# Designing a minibinder for a notothenioid C-type lectin domain

The surface covered by the binder comprises a helical stretch near the target's N terminus, the loops beyond it and the C-terminal tail. The target is a C-type lectin domain-containing protein from Notothenioidei, possibly one domain of a longer chain.

Target sequence: MTTNWNELNVSRAQWSIDSYCLGNDDKKCQPCQKGWLLTEPSCYAYNNVQPPNRKTWEEAQEDCSGKNSDLAVAHNSEEKEAINTNSFGYRGFWIGLRVEDGEWKWVDGSDLTDSSWIAAPDPVDGRCAVFYKGKWVSMRCGEKRQWICQKKALSV

Starting minibinder, 80 residues: NSEFEIFVRIFANKLSDKELLAFILFLIKQYFKLQKEKKKKKGKEAKKIEKKLKKIFKILKIIRSVVKKRLKKKKKKKKH

Co-folded model of the target and the binder:
Amino acid sequence: MTTNWNELNVSRAQWSIDSYCLGNDDKKCQPCQKGWLLTEPSCYAYNNVQPPNRKTWEEAQEDCSGKNSDLAVAHNSEEKEAINTNSFGYRGFWIGLRVEDGEWKWVDGSDLTDSSWIAAPDPVDGRCAVFYKGKWVSMRCGEKRQWICQKKALSV
Amino acid sequence: NSEFEIFVRIFANKLSDKELLAFILFLIKQYFKLQKEKKKKKGKEAKKIEKKLKKIFKILKIIRSVVKKRLKKKKKKKKH
């Protein structure tokens, strides 16, 4: 899986400047690309789309992957609050937590270790997590919802 | 255009595409490192860092014009 860096170098150079330094503020650079919100150490895209453009959990993860990101993860209370900071969707957002092999797992492969769930603690196949009003709610993965992508903010 | 802008353009134009990309990425990372340091500083030290941030941003805008020119040249050499 080798990328031809020489052929892409000028395009990457332009993308880097345009994405990080010519976004909404044309006088300074930001460590998240245009359209993404910084809550250190991550950038979050809150895809608060209208109903026709809402996605199933798998479609949402595919969207995030196409943007070199994943559905948002939160391994501790600080990361959970980071997701909450700019969440204002009406029906909640898909996050990167679903049942795999009878266990809740984050998209990065780690286990769910801190559950603040109130609705459906039992891991049932076909269930995915929605972030709603500061809490995680179990929903069927095939429902169409808004979603949150996350990737690491550009830093030193 | 100032003498500073002319110098930056001459320097950037001498770099290969790979070197130019590396330089741009370095400048962007330096910008964010200084931005983080500025949050920890006050008074004169914060102002000194702000001047560096403005200078790096100015350099990046100048280099963007060099990058844009190189992209136009590459499009001309390739068939659709």

All structures and binding effects here are computed predictions, not measurements. Each candidate is made from the running best, initially the starting design, and compared with it. Mutations always belong to the binder.

## Candidate 1: p.Leu21Phe, p.Leu25Asp

What happens when one helix 2 leucine becomes aromatic and another acidic?

Prediction: The candidate ranks worse. Neither it nor the starting design can be placed reliably on the target, so contacts offer no explanation.

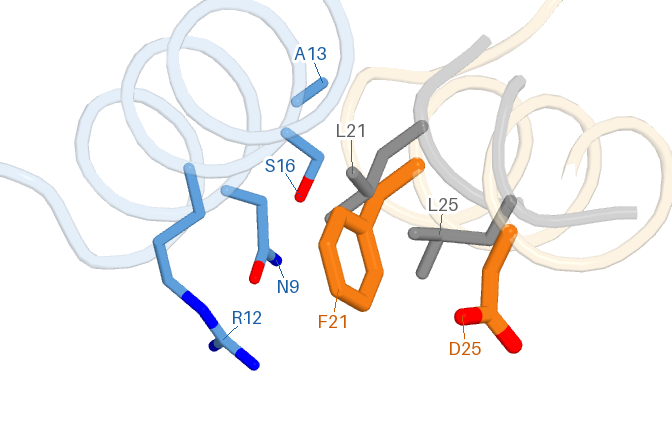
p.Leu21Phe and p.Leu25Asp with target Asn9, Arg12, Ala13 and Ser16; old side chains are gray, new ones orange and target residues blue. Dashes in these pictures mark polar contacts in a single prediction; the text follows the consensus of the predictions, so the two can differ.

## Candidate 2: p.Leu21Met, p.Phe57Leu, p.Lys61Phe

Does a flexible methionine in helix 2 help, combined with a relocated aromatic ring in helix 3?

Prediction: Predicted affinity decreases. The binder's placement stays uncertain, and no single mutation can be blamed.

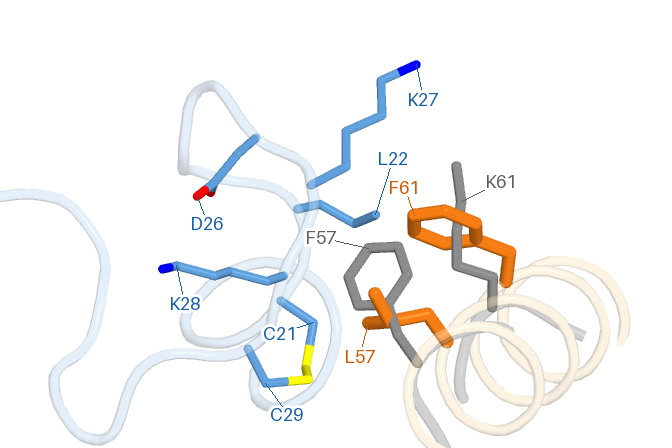
p.Phe57Leu and p.Lys61Phe with target Cys21, Leu22 and Asp26 through Cys29.

## Candidate 3: p.Lys33Leu

What follows from trading a positive charge in helix 2 for a hydrophobic side chain?

Prediction: It ranks about the same, still without a dependable binding position. The mutation is not kept.

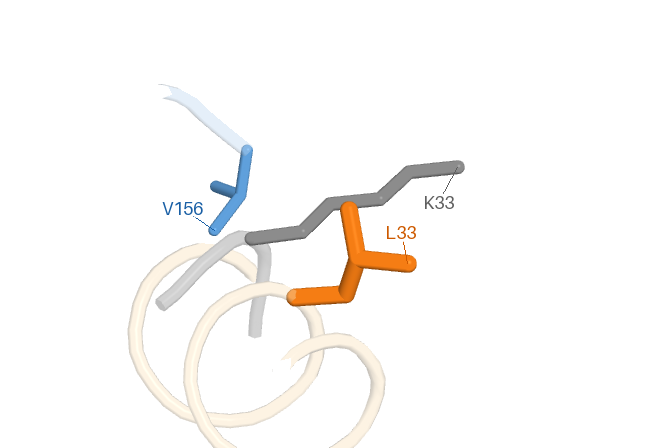
p.Lys33Leu with target Val156.

## Candidate 4: p.Leu21Phe, p.Phe57Trp

How does extra aromatic bulk fare on helices 2 and 3?

Prediction: This candidate is predicted to bind worse. Where the rings would meet the target is unresolved.

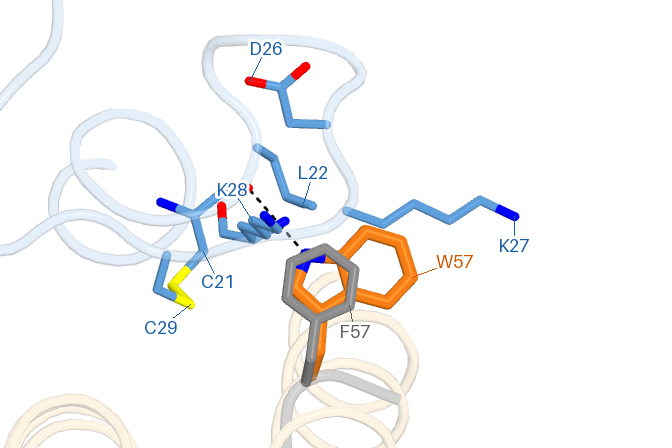
p.Phe57Trp with target Cys21, Leu22 and Asp26 through Cys29.

## Candidate 5: p.Arg64Asp, p.Val67Lys

What if helix 3 has one charge reversed and a lysine added a turn later?

Prediction: By the model, binding is less likely. Without a reliable complex, neither charge can be assigned a partner.

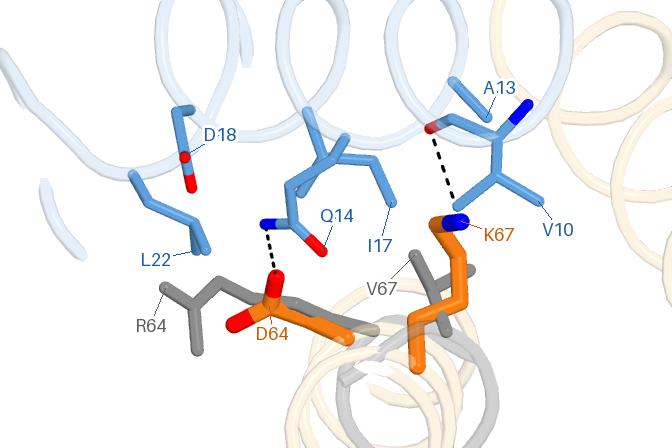
p.Arg64Asp and p.Val67Lys with target Val10, Gln14, Ile17 and Asp18.

## Candidate 6: p.Lys39Glu, p.Arg64Glu, p.Arg70Asp

Does this lysine-rich binder benefit when three basic residues across helices 2 and 3 turn acidic?

Prediction: It ranks worse. The net positive charge falls, but no clear docking arrangement emerges.

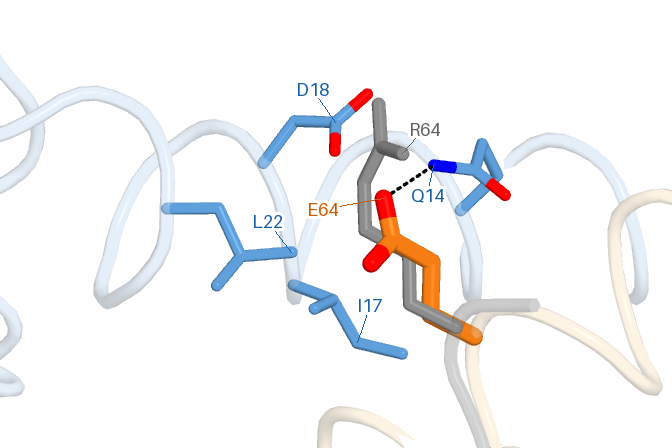
p.Arg64Glu with target Gln14, Ile17, Asp18 and Leu22.

## Candidate 7: p.Ile24Met

How does unbranched methionine compare with branched isoleucine in helix 2?

Prediction: The modelled interaction gets weaker. Both residues are hydrophobic, so shape or flexibility may matter, though no trustworthy contacts support that inference.

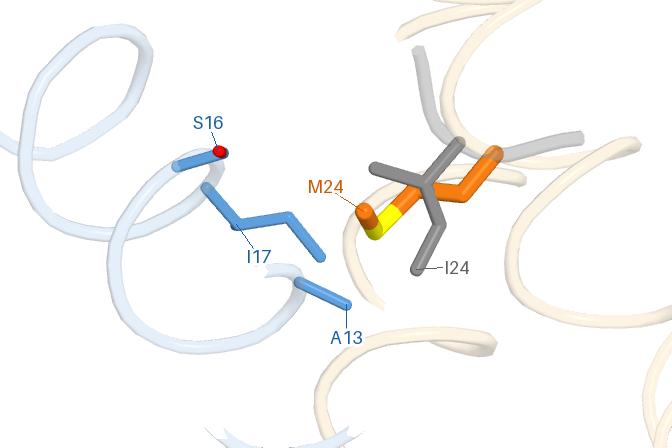
p.Ile24Met with target Ala13, Ser16 and Ile17.

## Candidate 8: p.Lys18Arg, p.Leu21Arg, p.Lys74Arg

What do two new arginines in helix 2 and one in helix 3 bring?

Prediction: Predicted affinity decreases. Only position 21 gains a charge, but its effect is not isolated and the binding geometry remains unsettled.

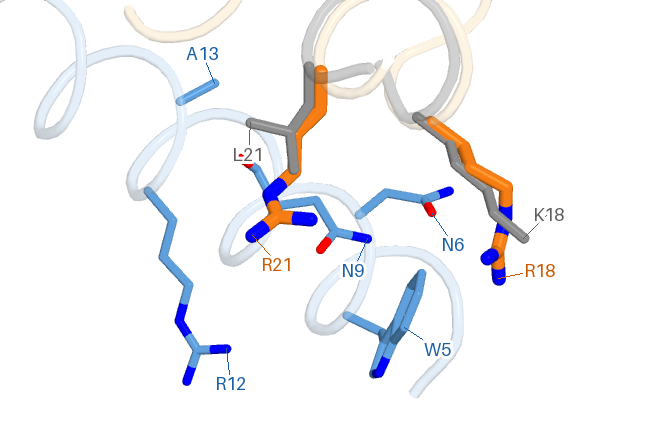
p.Leu21Arg and p.Lys18Arg with target Trp5, Asn6, Asn9 and Arg12.

## Candidate 9: p.Arg64Asn

Does it matter if a helix 3 arginine becomes a shorter, neutral amide?

Prediction: The ranking is essentially unchanged, and arginine stays. With neither version docked convincingly, this says little about its role in a formed interface.

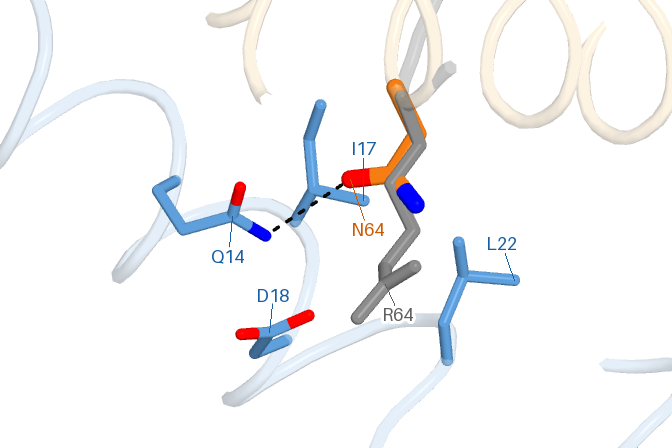
p.Arg64Asn with target Gln14, Ile17, Asp18 and Leu22.

## Candidate 10: p.Leu25Phe, p.Phe57Tyr, p.Lys74Arg

What if helix 2 gains a ring while helix 3 takes two conservative substitutions?

Prediction: The combination is predicted to bind worse. No dependable contacts show which mutation is responsible.

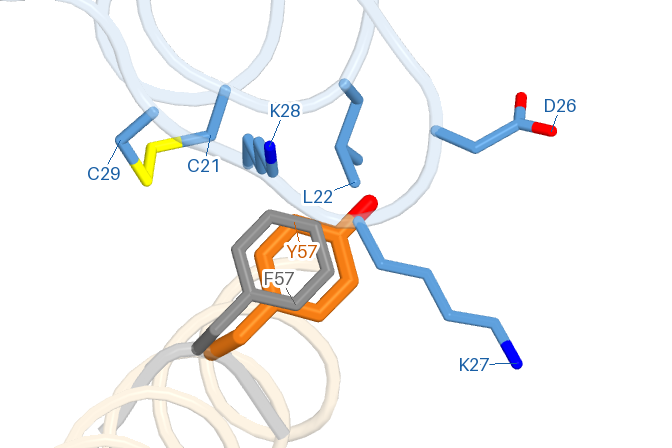
p.Phe57Tyr with target Cys21, Leu22 and Asp26 through Cys29.

## Candidate 11: p.Val67Phe

Is a large hydrophobic side chain preferable to a small one at this helix 3 position?

Prediction: Phenylalanine ranks worse, for reasons the uncertain structure cannot reveal. The starting design remains the running best.

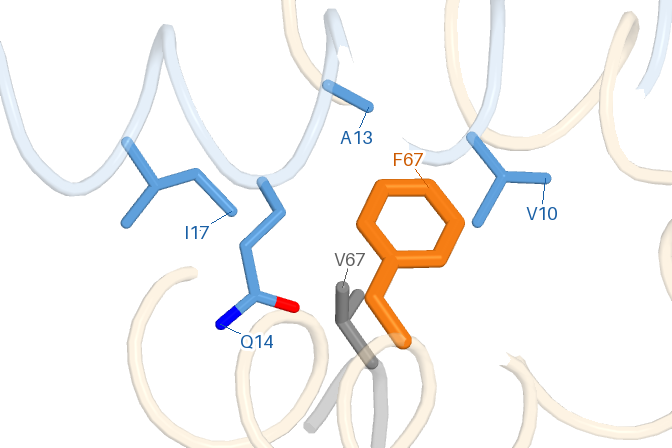
p.Val67Phe with target Val10, Ala13, Gln14 and Ile17.

## Candidate 12: p.Asp17Ser, p.Ile63Val, p.Lys74Met

What happens when helices 2 and 3 each lose a charge and a helix 3 isoleucine shrinks?

Prediction: The modelled interaction gets stronger, and all three mutations enter the running best.

The binder now takes a defined position. Its Ser17 rests against target Asn6, and its Met74 meets target Asn6, Glu7 and Val10. Binder Val63 makes no consistent target contact. A small polar residue and a flexible hydrophobic one plausibly suit this end of the target helix better than the original charges, but their contributions cannot be separated.

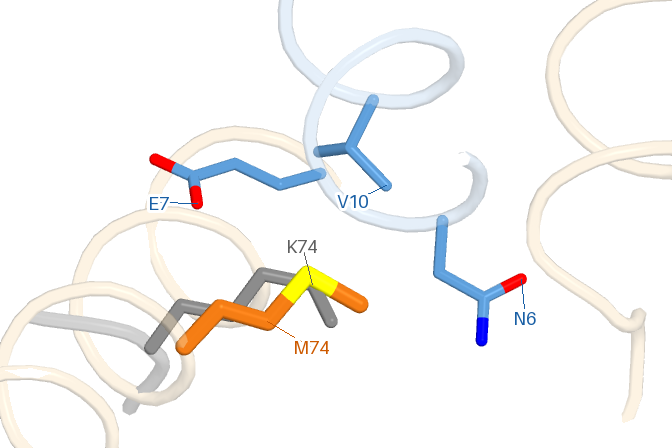
p.Lys74Met with target Asn6, Glu7 and Val10.

## Candidate 13: p.Lys36Met, p.Leu60Ala

What is the effect of neutralizing a helix 2 lysine and trimming a helix 3 leucine?

Prediction: Predicted affinity holds about level, and neither mutation is kept.

Both positions only graze the target. Met36 still brushes target Glu40 but loses Val156, while Ala60 stays near target Ile17 but leaves Cys21 and Cys29. Such marginal contacts may explain the tolerance. Binder Ile24 also loses target Ala13, and binder Gln35 its hydrogen bond to the target Cys29 backbone, without evident net cost.

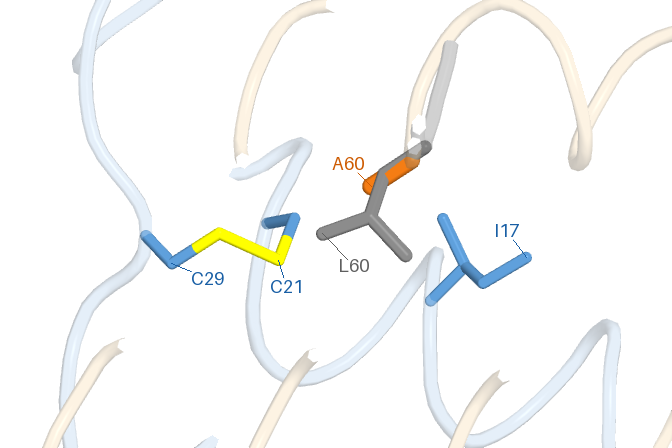
p.Leu60Ala with target Ile17, Cys21 and Cys29.

## Candidate 14: p.Phe32Ile, p.Phe57Tyr

How does the binder fare when a helix 2 phenylalanine becomes aliphatic and one in helix 3 gains a hydroxyl?

Prediction: It ranks far better and becomes the running best.

Ile32 keeps target Gln30, Pro31 and Leu154 but gives up Cys29. Tyr57 keeps target Cys21, Lys27 and Lys28, adds Leu22, and leaves Asp26 and Cys29. Elsewhere, binder Ile28 reaches target Cys21 and binder Lys29 reaches target Ser155, while binder Tyr31 loses its hydrogen bond to the target Cys29 backbone.

Less bulk at position 32 may let helix 2 settle against the target loops. Neither mutation earns sole credit, however, and p.Phe57Tyr also appears in the worse-ranking candidate 10.

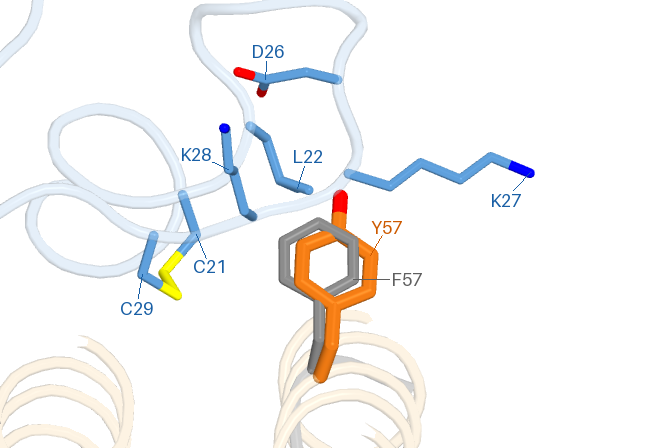
p.Phe57Tyr with target Cys21, Leu22 and Asp26 through Cys29.

## Candidate 15: p.Ser17Gln, p.Lys36Asn, p.Arg64Lys

What comes of two new amides in helix 2 and a charge-preserving swap in helix 3?

Prediction: Predicted affinity decreases sharply, so the running best stands.

In the running best, binder Lys36 forms a salt bridge with target Glu40; the shorter, neutral Asn36 has no lasting contact. Gln17 keeps target Asn6 and adds Val10. Lys64 preserves arginine's contacts with target Ile17 and Leu22 and its salt bridge to Asp18.

Binder Lys29, Lys33 and Arg70 lose target Ser155, Val156 and Val10, respectively, while binder Lys61 and Val67 gain target Leu22 and Val10. The lost bridge and tail contacts are plausible causes, though no mutation is isolated.

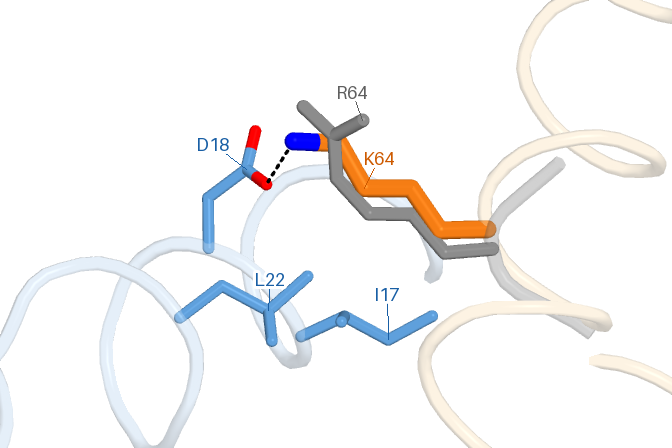
p.Arg64Lys with target Ile17, Asp18 and Leu22.

## Candidate 16: p.Leu21Asp

What if a hydrophobic interface residue in helix 2 becomes a short acid?

Prediction: The candidate is predicted to bind better and is carried forward.

Like leucine, Asp21 lies against target Asn9, Arg12 and Ala13, but it adds a salt bridge to Arg12 and a hydrogen bond to the Ala13 backbone. This polar pairing probably explains the gain. The phenylalanine, methionine and arginine tried here earlier cannot form that bridge, although they come with other mutations on an undocked binder.

Other contacts shift: binder Ile32 trades target Leu154 for Cys29, binder Val67 trades target Ala13 for Val10, and binder Leu71 gains target Ser11.

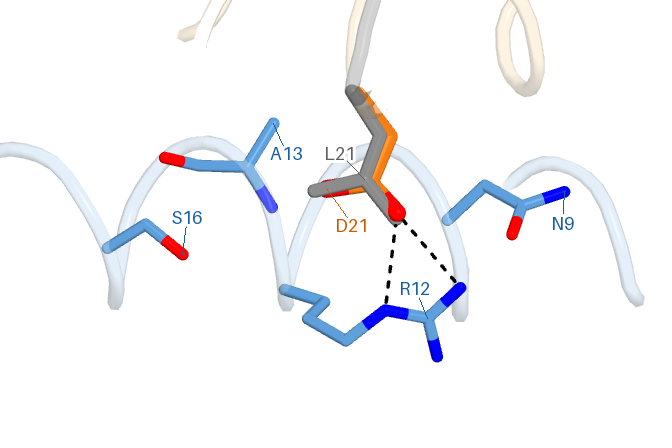
p.Leu21Asp with target Asn9, Arg12, Ala13 and Ser16.

## Candidate 17: p.Ser17Gln, p.Ile32Phe, p.Arg64His

How do two larger side chains in helix 2 combine with a histidine in helix 3?

Prediction: By the model, this candidate is far less likely to bind, and it is dropped.

The binder can no longer be placed with confidence. In the running best, its Ser17 meets target Asn6, its Ile32 meets target Cys29 through Pro31, and its Arg64 meets target Ile17, Asp18 and Leu22. Shorter, mostly neutral histidine may forfeit the Asp18 salt bridge, and phenylalanine may crowd the loop. p.Ser17Gln is also suspect, since it occurs in both steep declines.

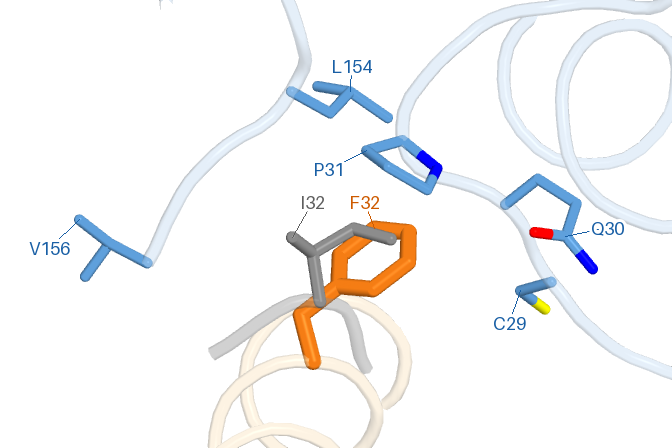
p.Ile32Phe with target Cys29, Gln30, Pro31, Leu154 and Val156.

## Candidate 18: p.Lys29Tyr, p.Lys33Thr

What happens when lysines a turn apart in helix 2 become neutral, hydroxyl-bearing residues?

Prediction: The modelled interaction gets weaker, and the lysines stay.

Tyr29 keeps target Ser155 and adds Leu154, Thr33 keeps target Val156, and binder Ile28 loses target Tyr20. That loss, threonine's low helix propensity or reduced attraction to the target's C-terminal carboxylate might outweigh the added contact.

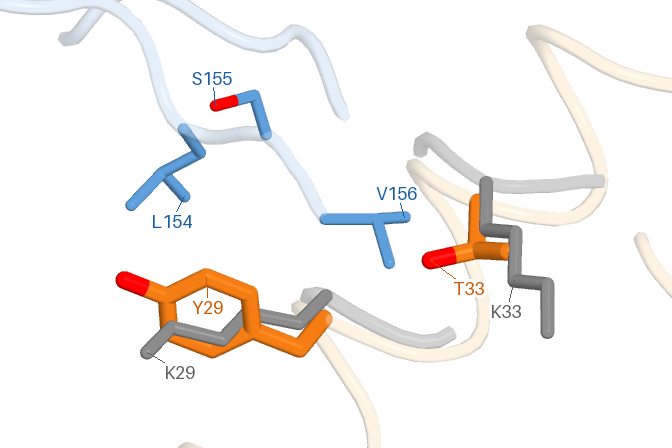
p.Lys29Tyr and p.Lys33Thr with target Leu154, Ser155 and Val156.

## The resulting design

Candidate 16 is the overall best. It carries p.Asp17Ser, p.Leu21Asp, p.Phe32Ile, p.Phe57Tyr, p.Ile63Val and p.Lys74Met, ranks far better than the start and has a confidently predicted interface.

Final sequence: NSEFEIFVRIFANKLSSKELDAFILFLIKQYIKLQKEKKKKKGKEAKKIEKKLKKIYKILKIVRSVVKKRLKKMKKKKKH

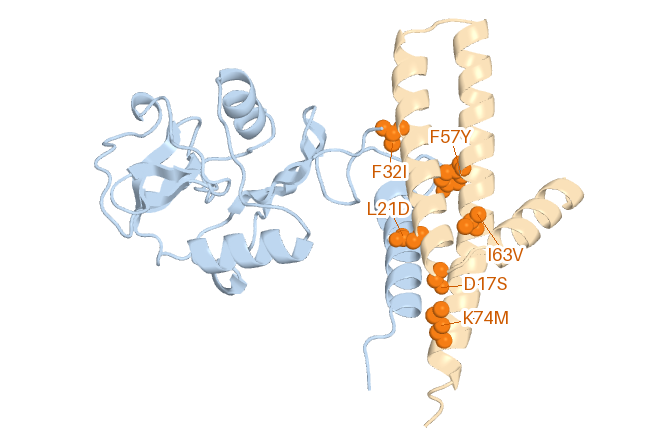
The final complex, with the target pale blue, the binder pale orange and side chains that differ from the start as orange spheres.

## What this target wants from a binder

Along the target helix, the predictions favor an acid at binder position 21 facing target Arg12, the only gain traced to a single mutation. They also favor small Ser17 and hydrophobic Met74 near target Asn6, though only as part of a group. Binder Ile24, Ile28, Val67 and Leu71 supply aliphatic packing along the same helix.

At the target loops, the favored pairing is branched Ile32 with aromatic Tyr57. Binder Tyr31 adds packing, and binder Gln35 hydrogen-bonds to the target Cys29 backbone. Long basic side chains complete the modelled interface: binder Arg64 pairs with target Asp18, binder Lys36 with target Glu40, and binder Lys29 and Lys33 lie against the tail.

The predictions disfavor replacing those last two lysines together, as well as combinations that enlarge position 17 while shortening the basic salt-bridge partners. Methionine at 24 and phenylalanine at 67 are also disfavored, at least on the starting design.